# A nanobody at the pocket of FKBP2

The surface this nanobody covered on FKBP2, a mammalian peptidyl-prolyl cis-trans isomerase, was a pocket of aromatic and aliphatic side chains rimmed by loops. All structures and outcomes here were computed, and none was tested experimentally.

Target: MRLSWFRVLTVLSICLSAVATATGAEGKRKLQIGVKKRVDHCPIKSRKGDVLHMHYTGKLEDGTEFDSSLPQNQPFVFSLGTGQVIKGWDQGLLGMCEGEKRKLVIPSELGYGERGAPPKIPGGATLVFEVELLKIERRTEL

Starting nanobody: QVQLQESGGGLVQAGGSLRLSCAASGSIPFFSTMGWYRQAPGKQREFVAISFLFTRYYAGSVKGRFTISRDNAKNTVYLQMNSLEPEDTAVYYCNVKTSDGEYWGQGTQVTVSA

Predicted starting complex, target first:
């Protein structure tokens, strides 16, 4: 009886692999968002226009670090969704709770593009950020 | 459109110091890099220093002698050059890289006499 379930799962795995192969069109790599630390009580989630206080470490895919707020223990403060940061941040930090930690895998189109930022970020580089939301500042609407 | 204006170049004796400034017009996103390159006569342009938001990187030949800093409120990047050597003689160019483009200043001459 257990072998029947394994065969069904194997067929689904093959179908998924075949679908991925059949879509062989080169789609753009997409922003990937992983939650590293969830927060159980989250009365307010980040939205466009919020001022966020963040810690972050930015790395290349090979783990080479290019920037971090952590060594100086100085939070980075910016307005979300307003173009103050790279597109991968403006998209990947929406709906985030205070105290939440995320891993962002940002394709070059949402980062530094084909130019990169040499010598540290080559052209076309995918960026990997580990981020922590420390505080949300939200204006009262008039 | 970003426009860059360097200043602070000049003639200095070996062992001396200079401070270069580069003011940018227009809005510069926080994740833009600001930096300095240089070109000596008969040589290709070479990297000197680059500043991310928190982290700075230097060419090996200037590490420990040069310090890059930026003032985001003024859209300005600085290069403090200490212990200057004749081999530092070059035109120094300001560089800004954004997600949308790359921008260069016109350059400022630094000449270090023996």
């Amino acid at each position: 009886m257990r072998l029947s379930w394994f065969r069904v799962l194997t067929v689904l795995s093959i179908c998924l692999s075949a679908v991925a192969t059949a879509t062989g069109a080169e789609g753009k790599r997409k922003l990937q968002i992983g939650v590293k630390k969830r927060v159980d009580h989250c009365p307010i989630k980040s939205r466009k226009g919020d001022v966020l206080h963040m810690h972050y470490t930015g790395k290349l895919e090979d783990g080479t670090e290019f920037d971090s707020s952590l060594p100086q223990n100085q939070p980075f403060v910016f307005s979300l969704g307003t173009g103050q940061v790279i597109k991968g941040w403006d998209q990947g930090l929406l709906g985030m709770c205070e105290g939440e930690k995320r891993k962002l895998v940002i394709p070059s189109e949402l980062g530094y593009g084909e130019r990169g930022a040499p010598p540290k970020i080559p052209g076309g580089a995918t960026l990997v950020f580990e981020v922590e939301l420390l505080k949300i500042e939200r204006r009262t609407e008039l | 459109q970003v426009q860059l204006q360097e200043s602070g170049g000049g003639l200095v004796q070996a062992g001396g110091s200079l401070r270069l400034s580069c003011a940018a017009s227009g809005s510069i996103p926080f994740f833009s890099t600001m930096g300095w390159y240089r070109q000596a006569p008969g040589k290709q342009r070479e990297f000197v220093a680059i500043s991310f938001l928190f982290t700075r990187y230097y060419a090996g030949s200037v590490k420990g002698r040069f310090t890059i800093s930026r003032d985001n409120a003024k859209n300005t990047v600085y290069l403090q050059m200490n212990s200057l050597e004749p081999e530092d003689t070059a035109v120094y160019y300001c560089n800004v890289k954004t997600s949308d483009g790359e921008y260069w200043g016109q350059g400022t001459q630094v000449t270090v006499s023996a």

Numbering runs sequentially along each chain, not by an antibody scheme. Each round altered the reference, the best design so far, beginning with the starting nanobody.

## The pocket and its rim

The first round put glutamine in place of Phe54 and lysine in place of Thr55. Phe54 had lain against the target's Tyr56 and Phe76, while Thr55 hydrogen-bonded to its Asp67. Predicted binding was far looser, and no reliable pose emerged. Losing either the ring or the threonine's hydrogen bond could have been responsible.

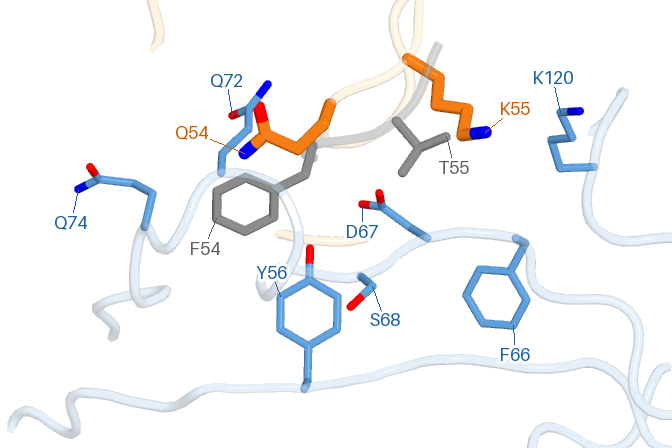
Gln54 and Lys55 near the target's Tyr56, Asp67 and Gln74, with old side chains gray, new ones orange and target residues blue. Throughout, dashed lines are the polar contacts of just the one model drawn; a bond that most other predictions lack is treated as absent in the text.

Next came tryptophan in place of Phe31 and glutamine in place of Asp100. Phe31 had sat in the pocket among the target's Tyr56, Phe76, Val85, Ile86, Trp89 and Phe129; Asp100 only grazed its Arg115. The pair seemed highly unfavorable to modelled binding. Both new residues kept the old contacts, which left the drop unexplained.

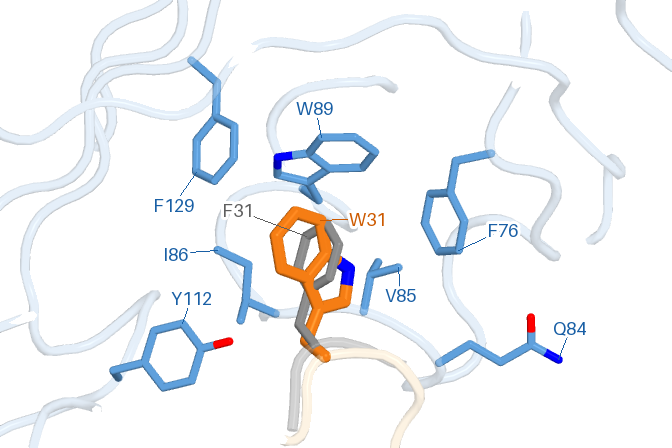
Tryptophan in place of Phe31, among the target's Phe76, Trp89 and Phe129.

Round three tried leucine in place of the pocket residue Phe31, with glutamate in place of Asp100 and aspartate in place of Gly101, both barely reaching the target's Arg115. Computed affinity fell steeply. Glu100 gained a salt bridge to the target's Lys87, but Leu31 lost its Tyr56, Phe76 and Phe129, suggesting an underfilled pocket.

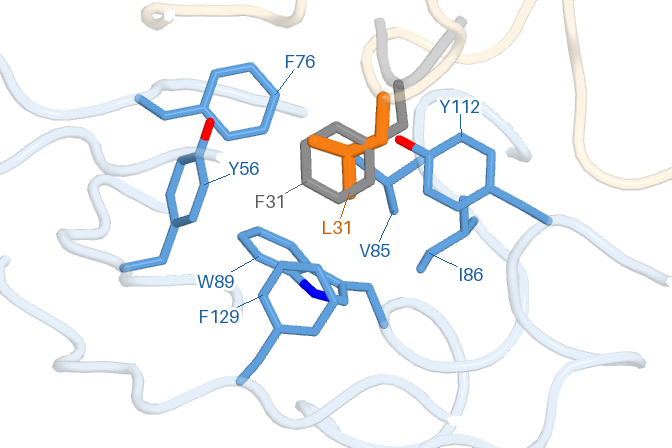
Leucine in place of Phe31, with the target's Val85, Ile86 and Trp89.

Round four placed tyrosine in place of Phe54, beside the target's Tyr56 and Phe76, and glutamine in place of Ser99, which had skimmed its Gly111. The complex was predicted to be tighter, and this became the reference. Tyr54 kept the aromatic packing and added hydrogen bonds to the target's backbone at Gln74, Pro75 and Phe76. Gln99 reached the target's Ile86 and the backbone of Lys87. Either substitution may have helped by satisfying exposed backbone groups.

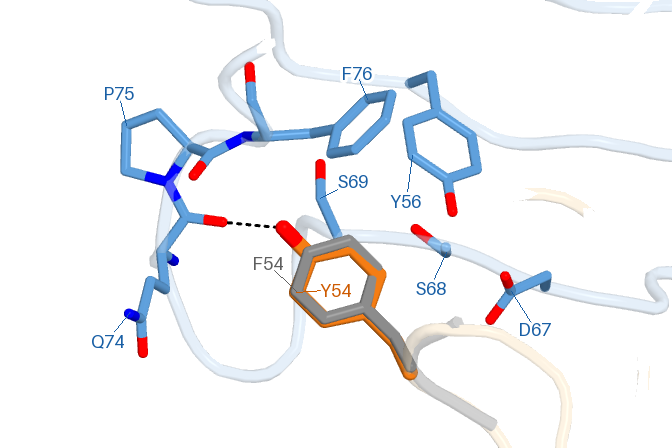
Tyrosine in place of Phe54, beside the target's Gln74, Pro75 and Phe76.

Aspartate in place of Phe31 and leucine in place of Tyr54 then altered both the pocket residue and that hydrogen-bonding ring. The variant was predicted to bind much more loosely and had no dependable pose. Burying a charge in an oily pocket is costly, and leucine lacks tyrosine's hydroxyl, so both were plausible causes.

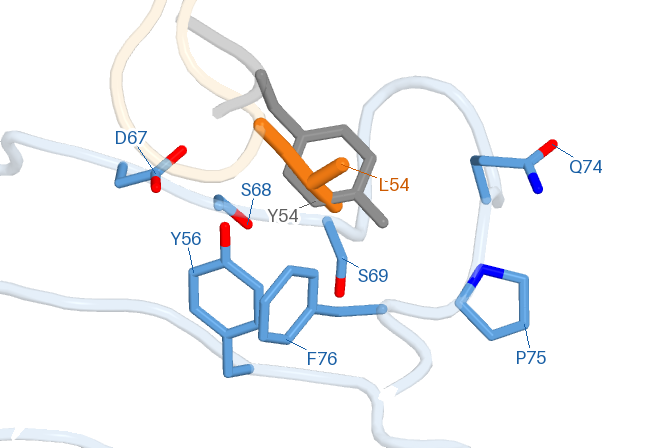
Leucine in place of Tyr54, near the target's Tyr56, Ser69 and Phe76.

## The Phe66–Lys120 flank and the neighboring pocket

Round six used arginine in place of Phe52, which had nestled against the target's Phe66, Asp67, Lys120 and Ile121, and leucine in place of the peripheral Gly101. These appeared strongly unfavorable to predicted binding. The model found no convincing pose; a positive charge may have suited this partly hydrophobic, lysine-bearing patch poorly.

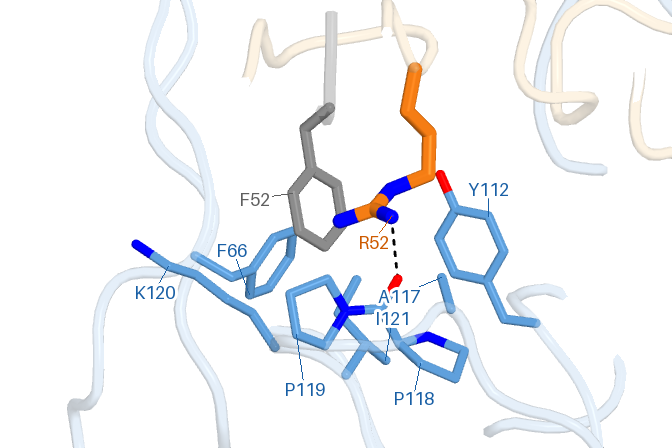
Arginine in place of Phe52, near the target's Phe66, Lys120 and Ile121.

Round seven set tryptophan in place of both Phe31, in the pocket, and Leu53, against the target's Phe76. Modelled affinity dropped sharply. Trp31 gained a hydrogen bond to the target's Tyr56 but lost Val85, while Trp53 kept leucine's contacts. With both Trp31 variants faring badly, crowding was a possible cause, though neither isolated it.

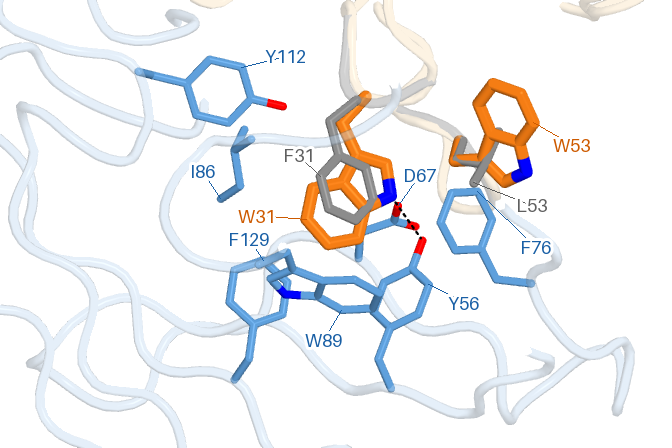
Tryptophans in place of Phe31 and Leu53, with the target's Tyr56, Phe76 and Trp89.

Glycine in place of Thr55 and arginine in place of Tyr57 followed. Thr55 had bonded to the target's Asp67; Tyr57 had bonded to its backbone at Glu65 and Phe66 and rested on Lys120. The predicted complex was much weaker, with no trustworthy pose. Removing the polar anchors on this stretch may have unseated CDR2.

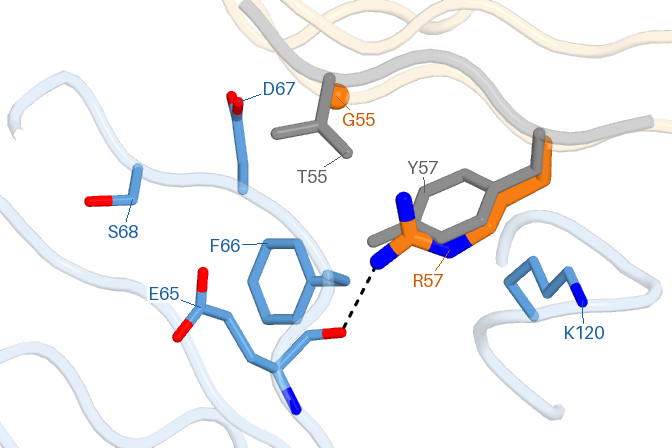
Gly55 and Arg57 near the target's Glu65, Phe66 and Asp67.

Round nine combined tyrosine in place of Phe30, isoleucine in place of Phe52 and phenylalanine in place of Tyr57. Phe30 had touched the target's Phe76, Phe78 and Gln84, and the other two its Phe66 and Lys120. The prediction was for far looser binding. Tyr30 kept the same partners, but Ile52 retained only the target's Lys120 and Phe57 lost the backbone hydrogen bonds, probably loosening the flank.

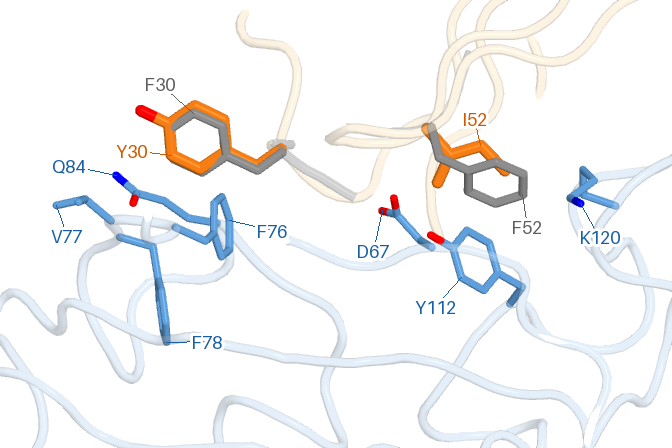
Tyr30 and Ile52, with the target's Phe76, Phe78 and Lys120.

Round ten introduced leucine in place of Phe31 and serine in place of Tyr54, the rings in the pocket and at its rim. The combination looked very unfavorable to computed binding. No pose was assigned with confidence; the smaller side chains presumably left both sites poorly filled.

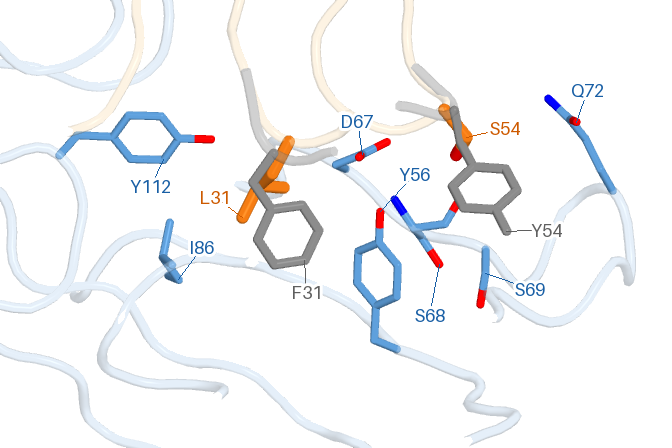
Leu31 and Ser54, laid onto the earlier design's pose, near the target's Tyr56, Ser69 and Ile86.

Then came lysine in place of Tyr57, which had bonded to the target's Glu65 and Phe66, and histidine in place of Gly101, near its Arg115. Predicted affinity declined greatly. His101 still hardly touched the target, while Lys57 met only the target's Pro119. The lost ring and hydrogen bonds were the likelier cause.

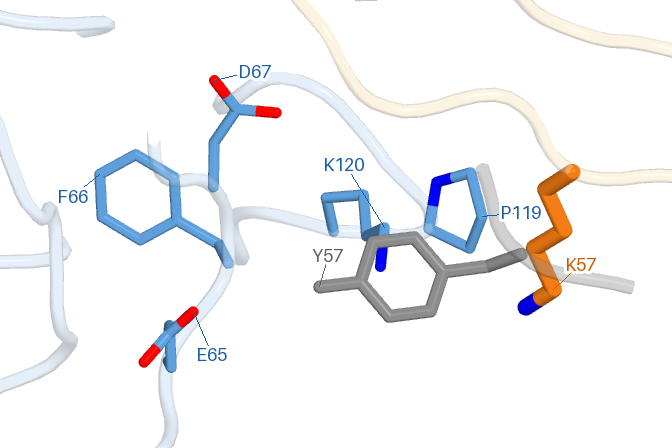
Lysine in place of Tyr57, with the target's Phe66, Pro119 and Lys120.

## CDR2 and its neighbors across the interface

Round twelve brought isoleucine in place of Thr33, arginine in place of Leu53 and histidine in place of Tyr57. Thr33 had brushed the target's Ala117, Leu53 had touched its Phe76, and Tyr57 its Glu65, Phe66 and Lys120. The modelled complex was tighter and became the reference. Ile33 now packed against the target's Tyr112, Arg53 kept leucine's contacts, and His57 held Phe66 and Lys120 but not Glu65. The added hydrophobic contact may have helped, though no substitution was tested alone.

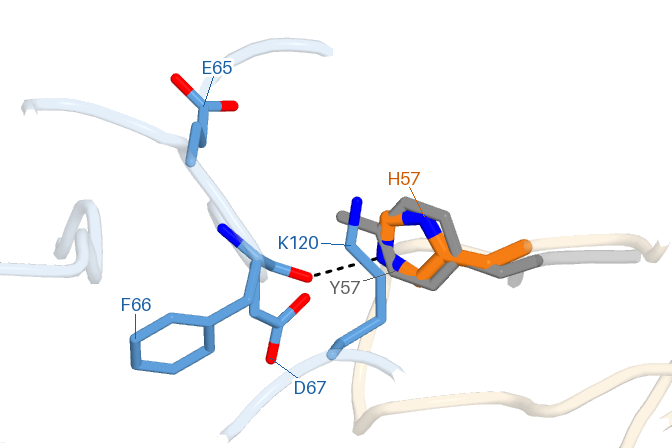
Histidine in place of Tyr57, beside the target's Glu65, Phe66 and Lys120.

Round thirteen put tyrosine in place of both Phe52, on the target's Phe66 flank, and Arg53, against its Phe76. Binding was predicted to be looser. Tyr53 kept arginine's contacts, while Tyr52 bonded to the target's backbone at Ala117 and Lys120 but left Phe66. The new hydrogen bonds may not have repaid the lost packing.

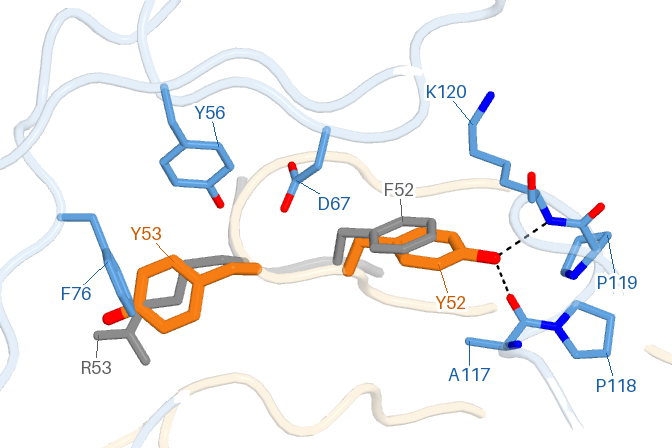
Tyr52 and Tyr53, with the target's Phe76, Ala117 and Lys120.

Next were methionine in place of the pocket's occupant, Phe31, and tyrosine in place of His57, which had bonded to the target's Phe66. The pair seemed favorable to predicted binding and was carried into the reference. Met31 lost the target's Tyr56 and a backbone bond to Gln84 but, unlike leucine, still reached Phe76 and Phe129. Tyr57 regained the bond to the target's Glu65. That bond or methionine's flexible fit could account for the gain.

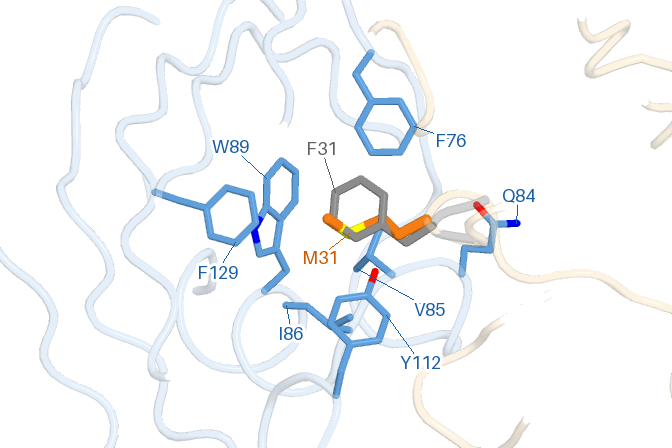
Methionine in place of Phe31, among the target's Phe76, Trp89 and Phe129.

Round fifteen tried leucine in place of Arg53 and methionine in place of Tyr54, both of which had touched the target's Phe76 and bonded to its Asp67 through their backbones. Computed affinity moved far downward. Leu53 lost that bond, and Met54 lacked tyrosine's bonds to the target's Gln74, Pro75 and Phe76. Since leucine had served in earlier references, losing the tyrosine was the likelier cause.

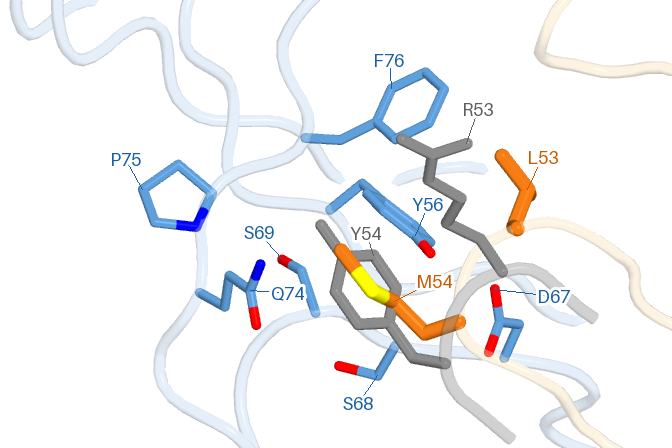
Leu53 and Met54 near the target's Tyr56, Asp67 and Phe76.

Round sixteen used leucine in place of Phe52, on the flank, and asparagine in place of Lys97, which had lain along the target's Ala117 and Pro118. The predicted complex was weaker. Leu52 lost the target's Lys120 and Ile121, while Asn97 gave up Pro118 and bonded to Arg115. Both shorter side chains probably gripped this loop less well.

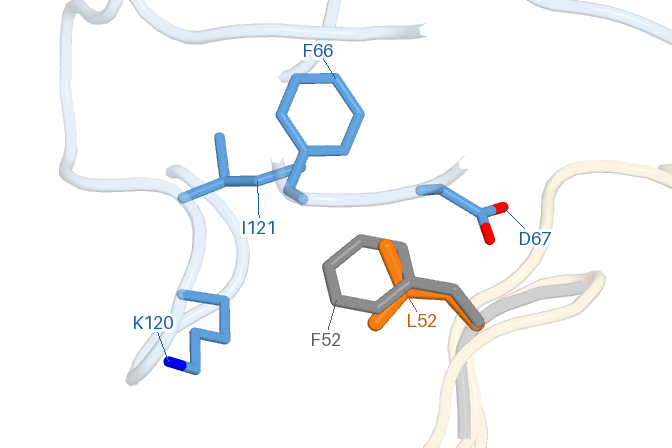
Leucine in place of Phe52, with the target's Phe66, Lys120 and Ile121.

## What the FKBP2 surface favored

The best design came from round fourteen and differed from the start by Met31, Ile33, Arg53, Tyr54 and Gln99. It was predicted to bind far better than the start, with a confidently modelled interface.

Final nanobody: QVQLQESGGGLVQAGGSLRLSCAASGSIPFMSIMGWYRQAPGKQREFVAISFRYTRYYAGSVKGRFTISRDNAKNTVYLQMNSLEPEDTAVYYCNVKTQDGEYWGQGTQVTVSA

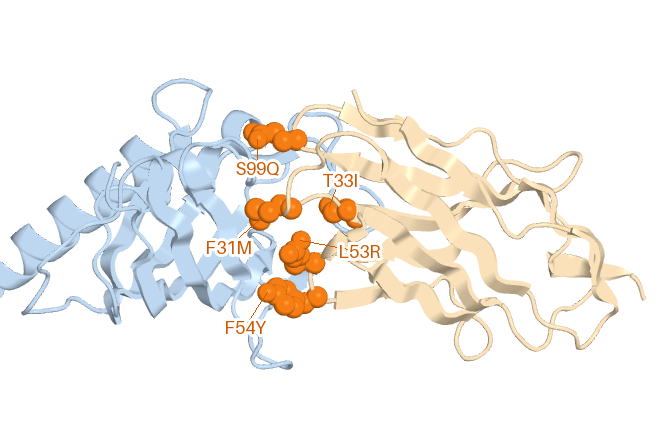
The final complex, with the target pale blue, the nanobody pale orange and side chains that differ from the start as orange spheres.

The predictions favored methionine or phenylalanine at binder position 31, reaching the target's Phe76, Trp89 and Phe129, with Phe30 alongside. At the rim they favored Tyr54, combining ring packing with bonds to the target's backbone, and Thr55 against the target's Asp67. The flank suited Phe52 and a hydrogen-bonding ring at 57, tyrosine or histidine. The binder's Ile33, Arg53, Lys97 and Gln99 completed the favored set.

The predictions argued against tryptophan, leucine or aspartate at 31, non-aromatic residues at 54, lysine, arginine or phenylalanine at 57, and every replacement tried at 52 or 55. Because substitutions always came in groups, each of these preferences remained an inference.